The target is a cupin domain-containing protein from Staphylococcus.

Target sequence: MITLKRNHIENLCNSRKMLLTDLPLNYEDSNHILIKDDYELQNIASLLNVTVRDLFELPKVKKGVIKQESKNAYRRTSQRNNKDYYTYEHMVTVPEESNLMSLKVILHCQNENDIQLNDGHPSKELVYVTKGSIRVDWVESNDEKKTDILNVGDSLYIYPNTPHSFMSLENNSELLAFNY

Starting binder: GSSDTKYYFLRITHIDKDGKIDTNDFIVEVDDPYMEQIFKQAVNEVREKFSDGSVDIELLEVEDLSPYKDVPKIDVEQAIGILQQILNHQGDI

In silico complex, binder last:
Amino acid sequence: MITLKRNHIENLCNSRKMLLTDLPLNYEDSNHILIKDDYELQNIASLLNVTVRDLFELPKVKKGVIKQESKNAYRRTSQRNNKDYYTYEHMVTVPEESNLMSLKVILHCQNENDIQLNDGHPSKELVYVTKGSIRVDWVESNDEKKTDILNVGDSLYIYPNTPHSFMSLENNSELLAFNY
Amino acid sequence: GSSDTKYYFLRITHIDKDGKIDTNDFIVEVDDPYMEQIFKQAVNEVREKFSDGSVDIELLEVEDLSPYKDVPKIDVEQAIGILQQILNHQGDI
């Protein structure tokens, strides 16, 4: 059994010129809607043309600050041609900021022959170099290949859908990457 | 009252196209039943989007934390944020 906030669902309906009665809903009480299972939840989301996540109203935040210790960070290491390429260490995150992904990135590629650009992504990306020096490679919209070098304290903005790669010019250079 | 804190063991496993496995384990502290629903729904969304197995979620409610003393503890808001980032930002950065 899943509980939704009636006012939140009503607001979603109103913004779509719909009424609560246009949805196949069951009410637990005057403030809450009771959904039997995930199938019904997906059906309601589809009828409103929203994601299932959008059906849940996040409560007003009562905490002023949330701290994550580095040892507790979500991490993964990507590979290219069976060699480590990046280690992503995620900065603290909250549900209200699900579209913001803030990373510490440790660069493992040190050989230009191993450079492999990504395909670009729809998110904007802001980069700040924190350790060592890096080489950035990217492809412009006219397919021209470009390269540049950044040192500690340098920053980049990468436009959406721009294929790119970071290579370390030293042992395990690091940068912060903010994708939003 | 019965507003006791719940704990979940959450394992997020990435399997890339080359077969590399990368696993993150968390103990998730949940003190609000409404946030618990949002958390479980985020888990369900990840399982559905990645039904091909490229991301796998193990979720287990736990009462005894002693087997998990070395597993990082996060609150439920952080866990939801991580799962939603996986949904929003899969792919190479």

Nothing here was measured: all structures and effects on binding are a model's predictions.

## Round 1

Problem: The starting binder is our first reference. What do Q78→S and H89→Y, both in its second helix, do?

Solution: Predicted binding is essentially unchanged, so the reference stays. S78 trades contact with target I66 for a hydrogen bond to the target backbone at T93. Y89 keeps histidine's contacts and reaches target S123, but binder N88 loses its bond to target R53.

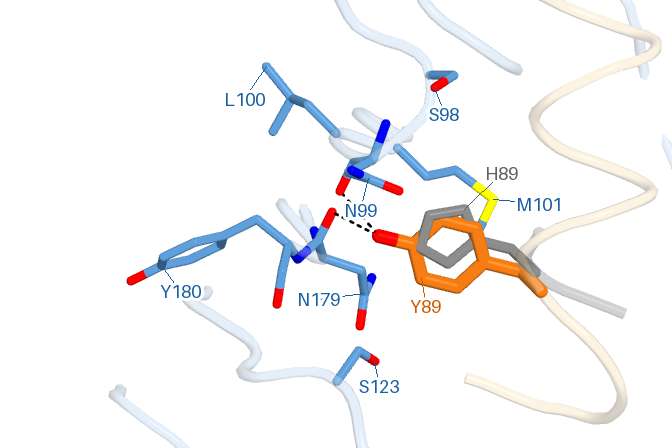
H89→Y near target N99, M101 and N179, with the old side chain gray, the new one orange and target residues blue. In every panel, a dashed line is a polar contact in that particular model; the text goes by what most predictions agree on, which may be fewer bonds.

## Round 2

Problem: What about E45→F in helix 1 with I80→M in helix 2?

Solution: The calculation has no preference, and neither is kept. F45 replaces a salt bridge to target R53 with packing against that residue and V52, perhaps an even trade. M80 rests on target P95, as isoleucine does.

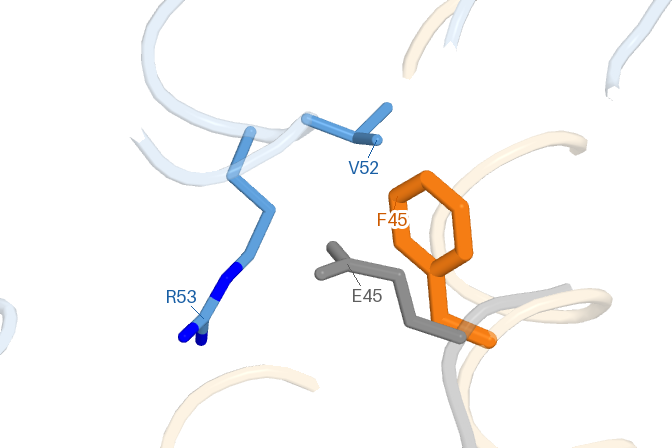
E45→F beside target V52 and R53.

## Round 3

Problem: How does the binder fare with H14→N in strand 1 and I93→L at its C-terminus?

Solution: Predicted affinity increases, and both mutations enter the reference. The smaller N14 preserves the hydrogen bond to target Y74, while nearby binder D16 and D18 gain contact with target Q79, suggesting a better-seated strand. L93 stays against target Y88 and M101, exchanging L103 and E125 for H121. Either mutation could be responsible.

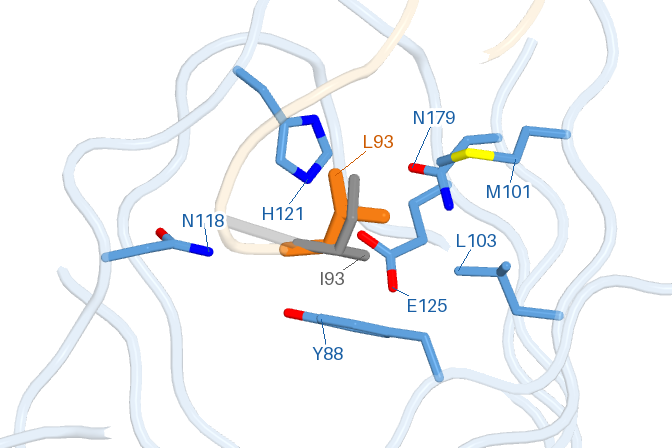
I93→L among target Y88, M101, H121 and N179.

## Round 4

Problem: Suppose N14→H restores the histidine, and G81→N adds a side chain to helix 2. What follows?

Solution: Predicted binding is weaker, so both are dropped. N81 meets target T93, V94 and P95, which glycine only grazes, and H14 still bonds to target Y74. However, binder D16 and D18 let go of target Q79, which may outweigh the added contact.

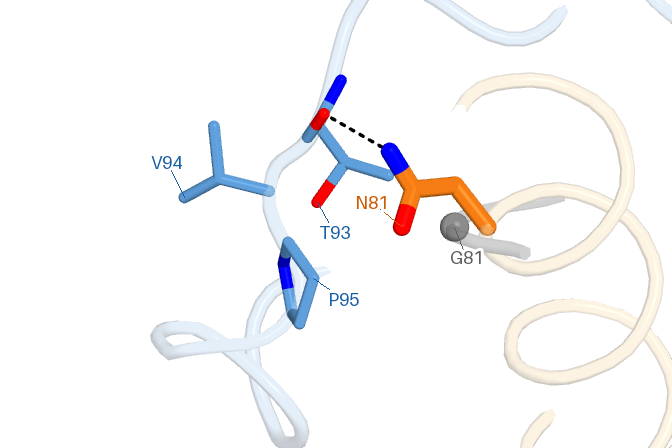
G81→N facing target T93, V94 and P95.

## Round 5

Problem: What happens with I38→Y in helix 1 and Q85→N in helix 2?

Solution: The pair is favored by the calculation and carried forward. Isoleucine touches target F56, whereas Y38 also spans R53 and L58. The shorter N85 gives up target T93 but holds its hydrogen bond to H90. An aromatic ring plausibly suits that largely greasy patch around F56, though its contribution is not isolated.

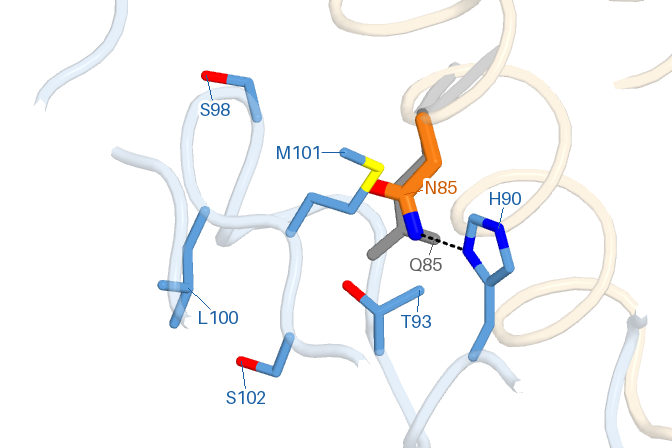
Q85→N near target H90, T93 and M101.

## Round 6

Problem: How do N14→Y in strand 1 and I80→V in helix 2 compare with the reference?

Solution: They come out behind in the prediction and are discarded. Y14 still lies against target R76 but lacks asparagine's hydrogen bond to Y74, and binder K20 and D22 lose contact with target T77. Since V80 retains target P95, crowding at position 14 seems the likelier cause.

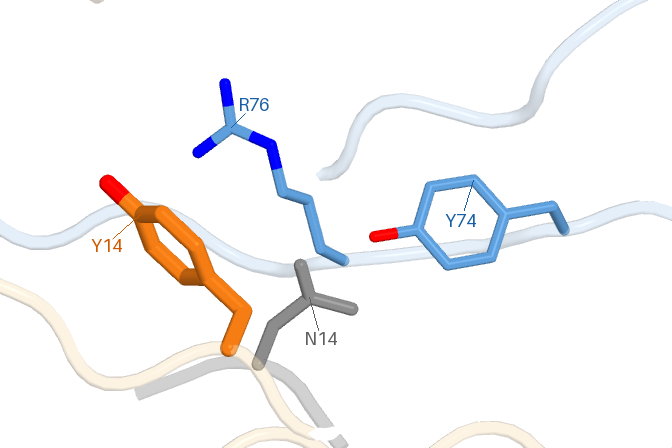
N14→Y beside target Y74 and R76.

## Round 7

Problem: What does tryptophan do at two sites, I12→W in strand 1 and G91→W in the tail?

Solution: Predicted affinity holds level, and the reference stands. W12 adds a hydrogen bond to target Y74, and W91 leans on target R76. Binder N14 meanwhile loses R76, so the rings may simply replace existing contacts.

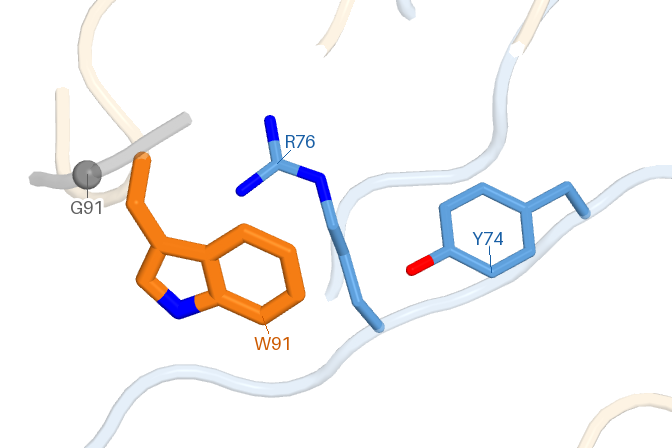
G91→W near target Y74 and R76.

## Round 8

Problem: What if N14→Y accompanies I82→H and Q84→L in helix 2?

Solution: This set is predicted to weaken binding and is left behind. Y14 again forfeits the bond to target Y74, while H82 puts a more polar group against that same ring. L84 cannot make glutamine's hydrogen bonds to target R53 and the P95 backbone. Any of these could contribute.

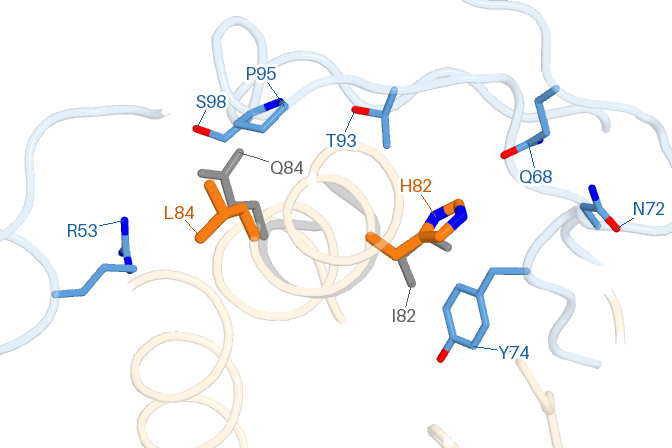
Q84→L and I82→H with target R53, Y74, P95 and S98.

## Round 9

Problem: What comes of D18→L in the loop after strand 1, plus Y34→Q in helix 1?

Solution: The prediction is about even, so neither is adopted. L18 keeps target Q79 but loses aspartate's bonds to the target backbone at N81 and N82. Q34 stays against target K5 and gains backbone partners at T3 and E57, possibly compensating.

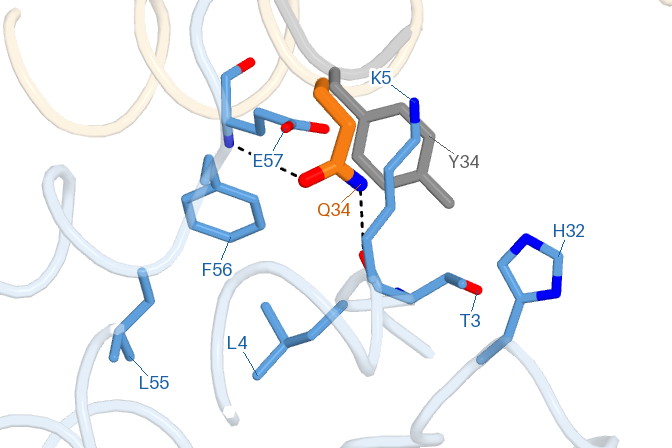
Y34→Q near target T3, K5 and E57.

## Round 10

Problem: Take K17→P in a loop, M35→R in helix 1 and E77→A in helix 2. Where does that leave us?

Solution: Predicted binding hardly moves, and we retain the reference. P17 removes a positive charge near target R80, but R35 brings one near target K62, exchanging L58 packing for a bond to the K60 backbone. These effects may cancel. A77 still touches target P95.

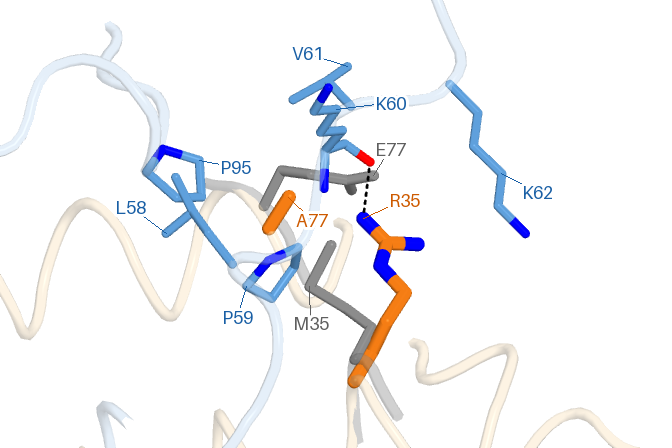
M35→R and E77→A with target L58, P59, K60, K62 and P95.

## Round 11

Problem: What results from D22→S in strand 2, Q78→R in helix 2 and D92→Q in the tail?

Solution: Predicted binding is stronger, and this becomes the reference. S22 maintains the hydrogen bond to the target backbone at T77. R78 keeps target I66 and adds hydrogen bonding with T93. Q92 settles against target P122, where aspartate has only glancing contacts. Better anchoring of helix and tail is a plausible reason, but no single mutation can be credited.

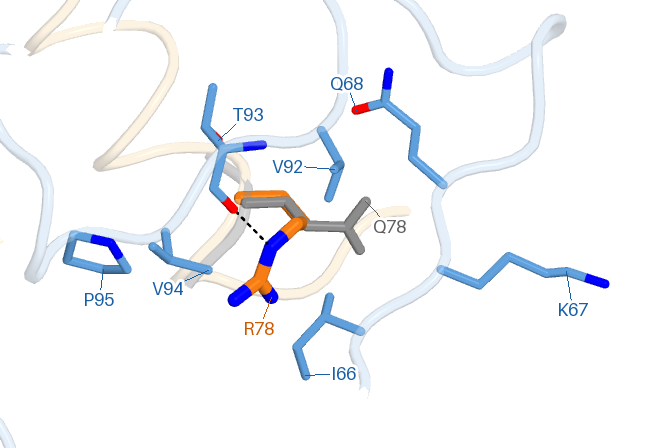
Q78→R near target I66 and T93.

## Round 12

Problem: How do Y38→T and Q41→Y in helix 1 work alongside R78→Q in helix 2?

Solution: Predicted affinity decreases, so all are set aside. Little T38 scarcely reaches target F56 and abandons R53 and L58, while Q78 loses arginine's hold on target I66 and T93. Y41 gains a hydrogen bond to target D38, apparently too little to offset those losses.

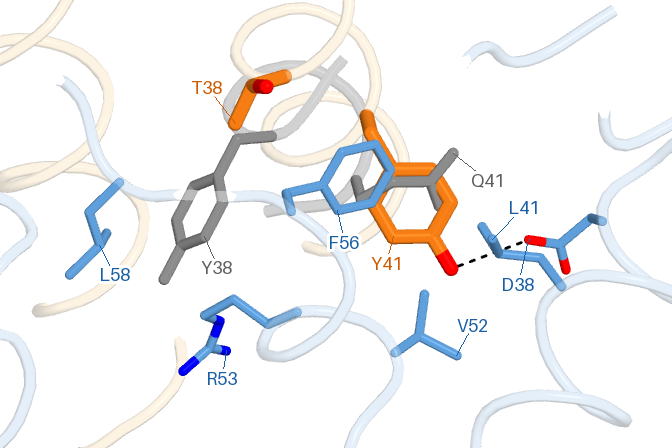
Q41→Y and Y38→T with target D38, R53, F56 and L58.

## Round 13

Problem: What is the effect of M35→E in helix 1 with I86→P in helix 2?

Solution: The calculation strongly disfavors them, and the reference remains. E35 nearly loses touch with target L58 and P59, where methionine packs. P86 contacts target M101 instead of Y74, and binder N85 loses its bond to target H90. Proline lacks the backbone NH a helix needs, so distortion is a likely contributor.

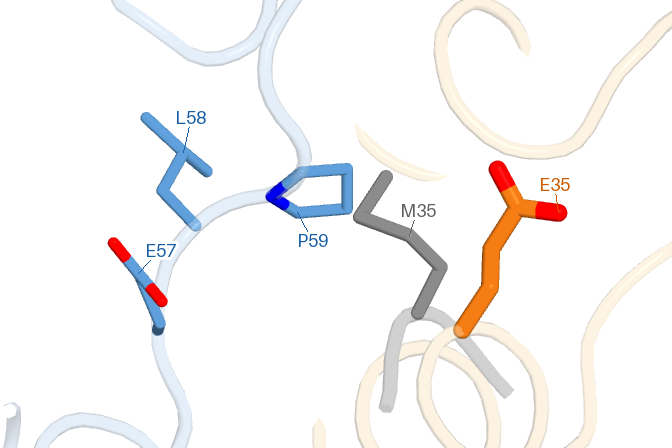
M35→E beside target E57, L58 and P59.

## Round 14

Problem: What do K20→R in strand 2 and Q84→N in helix 2 change?

Solution: Predicted binding is much the same, so neither is taken up. R20 preserves lysine's salt bridge with target D84. N84 loses the bond to the target's P95 backbone but still bonds to R53. Most of the chemistry survives, which may explain the tie.

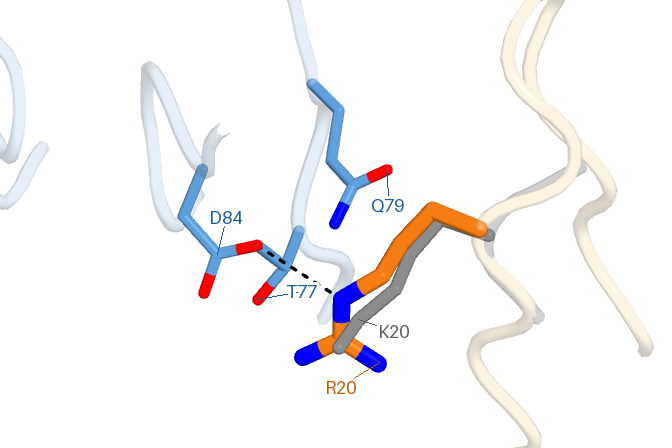
K20→R near target T77, Q79 and D84.

## Round 15

Problem: And S22→G in strand 2 with I86→V in helix 2?

Solution: They come out far behind in the prediction and are dropped. G22 loses serine's contacts with target R76 and T77, and binder D18 detaches from target Q79, N81 and N82. Flexible glycine may loosen the hairpin. V86 still touches target Y74, but valine suits helices less well and may share the blame.

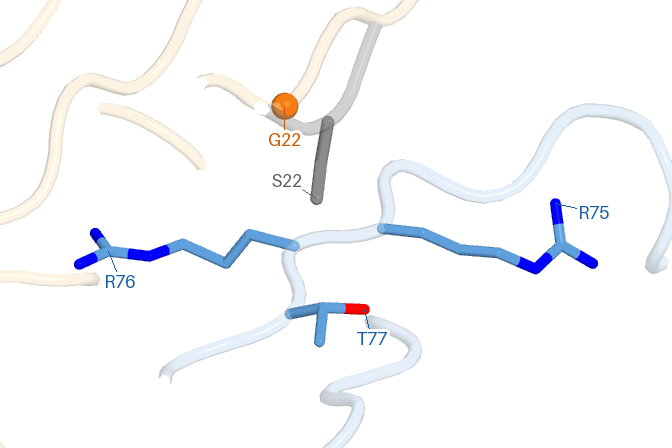
S22→G opposite target R75, R76 and T77.

## What this target wants

The best design is the reference from round 11, with far stronger predicted binding than the start and a confidently modelled interface. It carries H14→N, D22→S, I38→Y, Q78→R, Q85→N, D92→Q and I93→L.

Final binder: GSSDTKYYFLRITNIDKDGKISTNDFIVEVDDPYMEQYFKQAVNEVREKFSDGSVDIELLEVEDLSPYKDVPKIDVERAIGILQNILNHQGQL

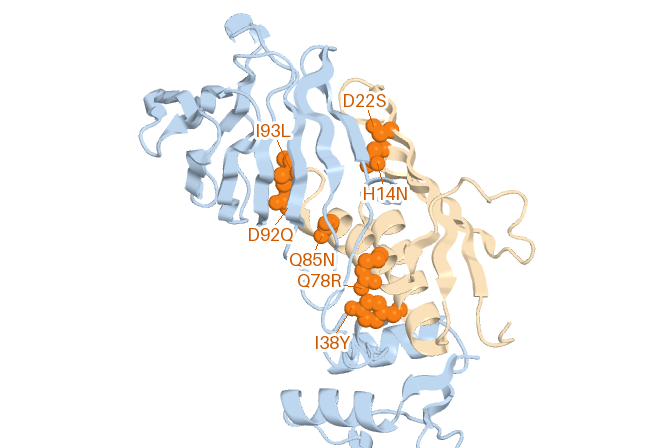
The final complex, with the target pale blue, the binder pale orange and side chains that differ from the start as orange spheres.

Because mutations came in groups, individual preferences are inferences. Around target Y74, the predictions favor hydrophobic binder residues I12, F26, I82 and I86, with compact, polar N14 supplying a hydrogen bond. Along the adjoining target strand, they favor hydrogen bonding from binder S22 and N24, and a positive side chain at binder position 20 facing target D84.

In helix 1, the calculation prefers aromatic Y38 and nonpolar M35 against the target's F56, L58 and P59 patch. In helix 2, it favors long R78 against target I66 and T93, an amide at 84 for target R53, and N85 for target H90. The tail does well with Q92 on target P122 and hydrophobic L93 against target Y88 and M101.

The predictions argue against combinations that put a ring at binder position 14, glycine at 22, glutamate at 35, a small residue at 38, or proline or valine at 86. Extra contacts offer little predicted benefit when existing ones are lost in exchange.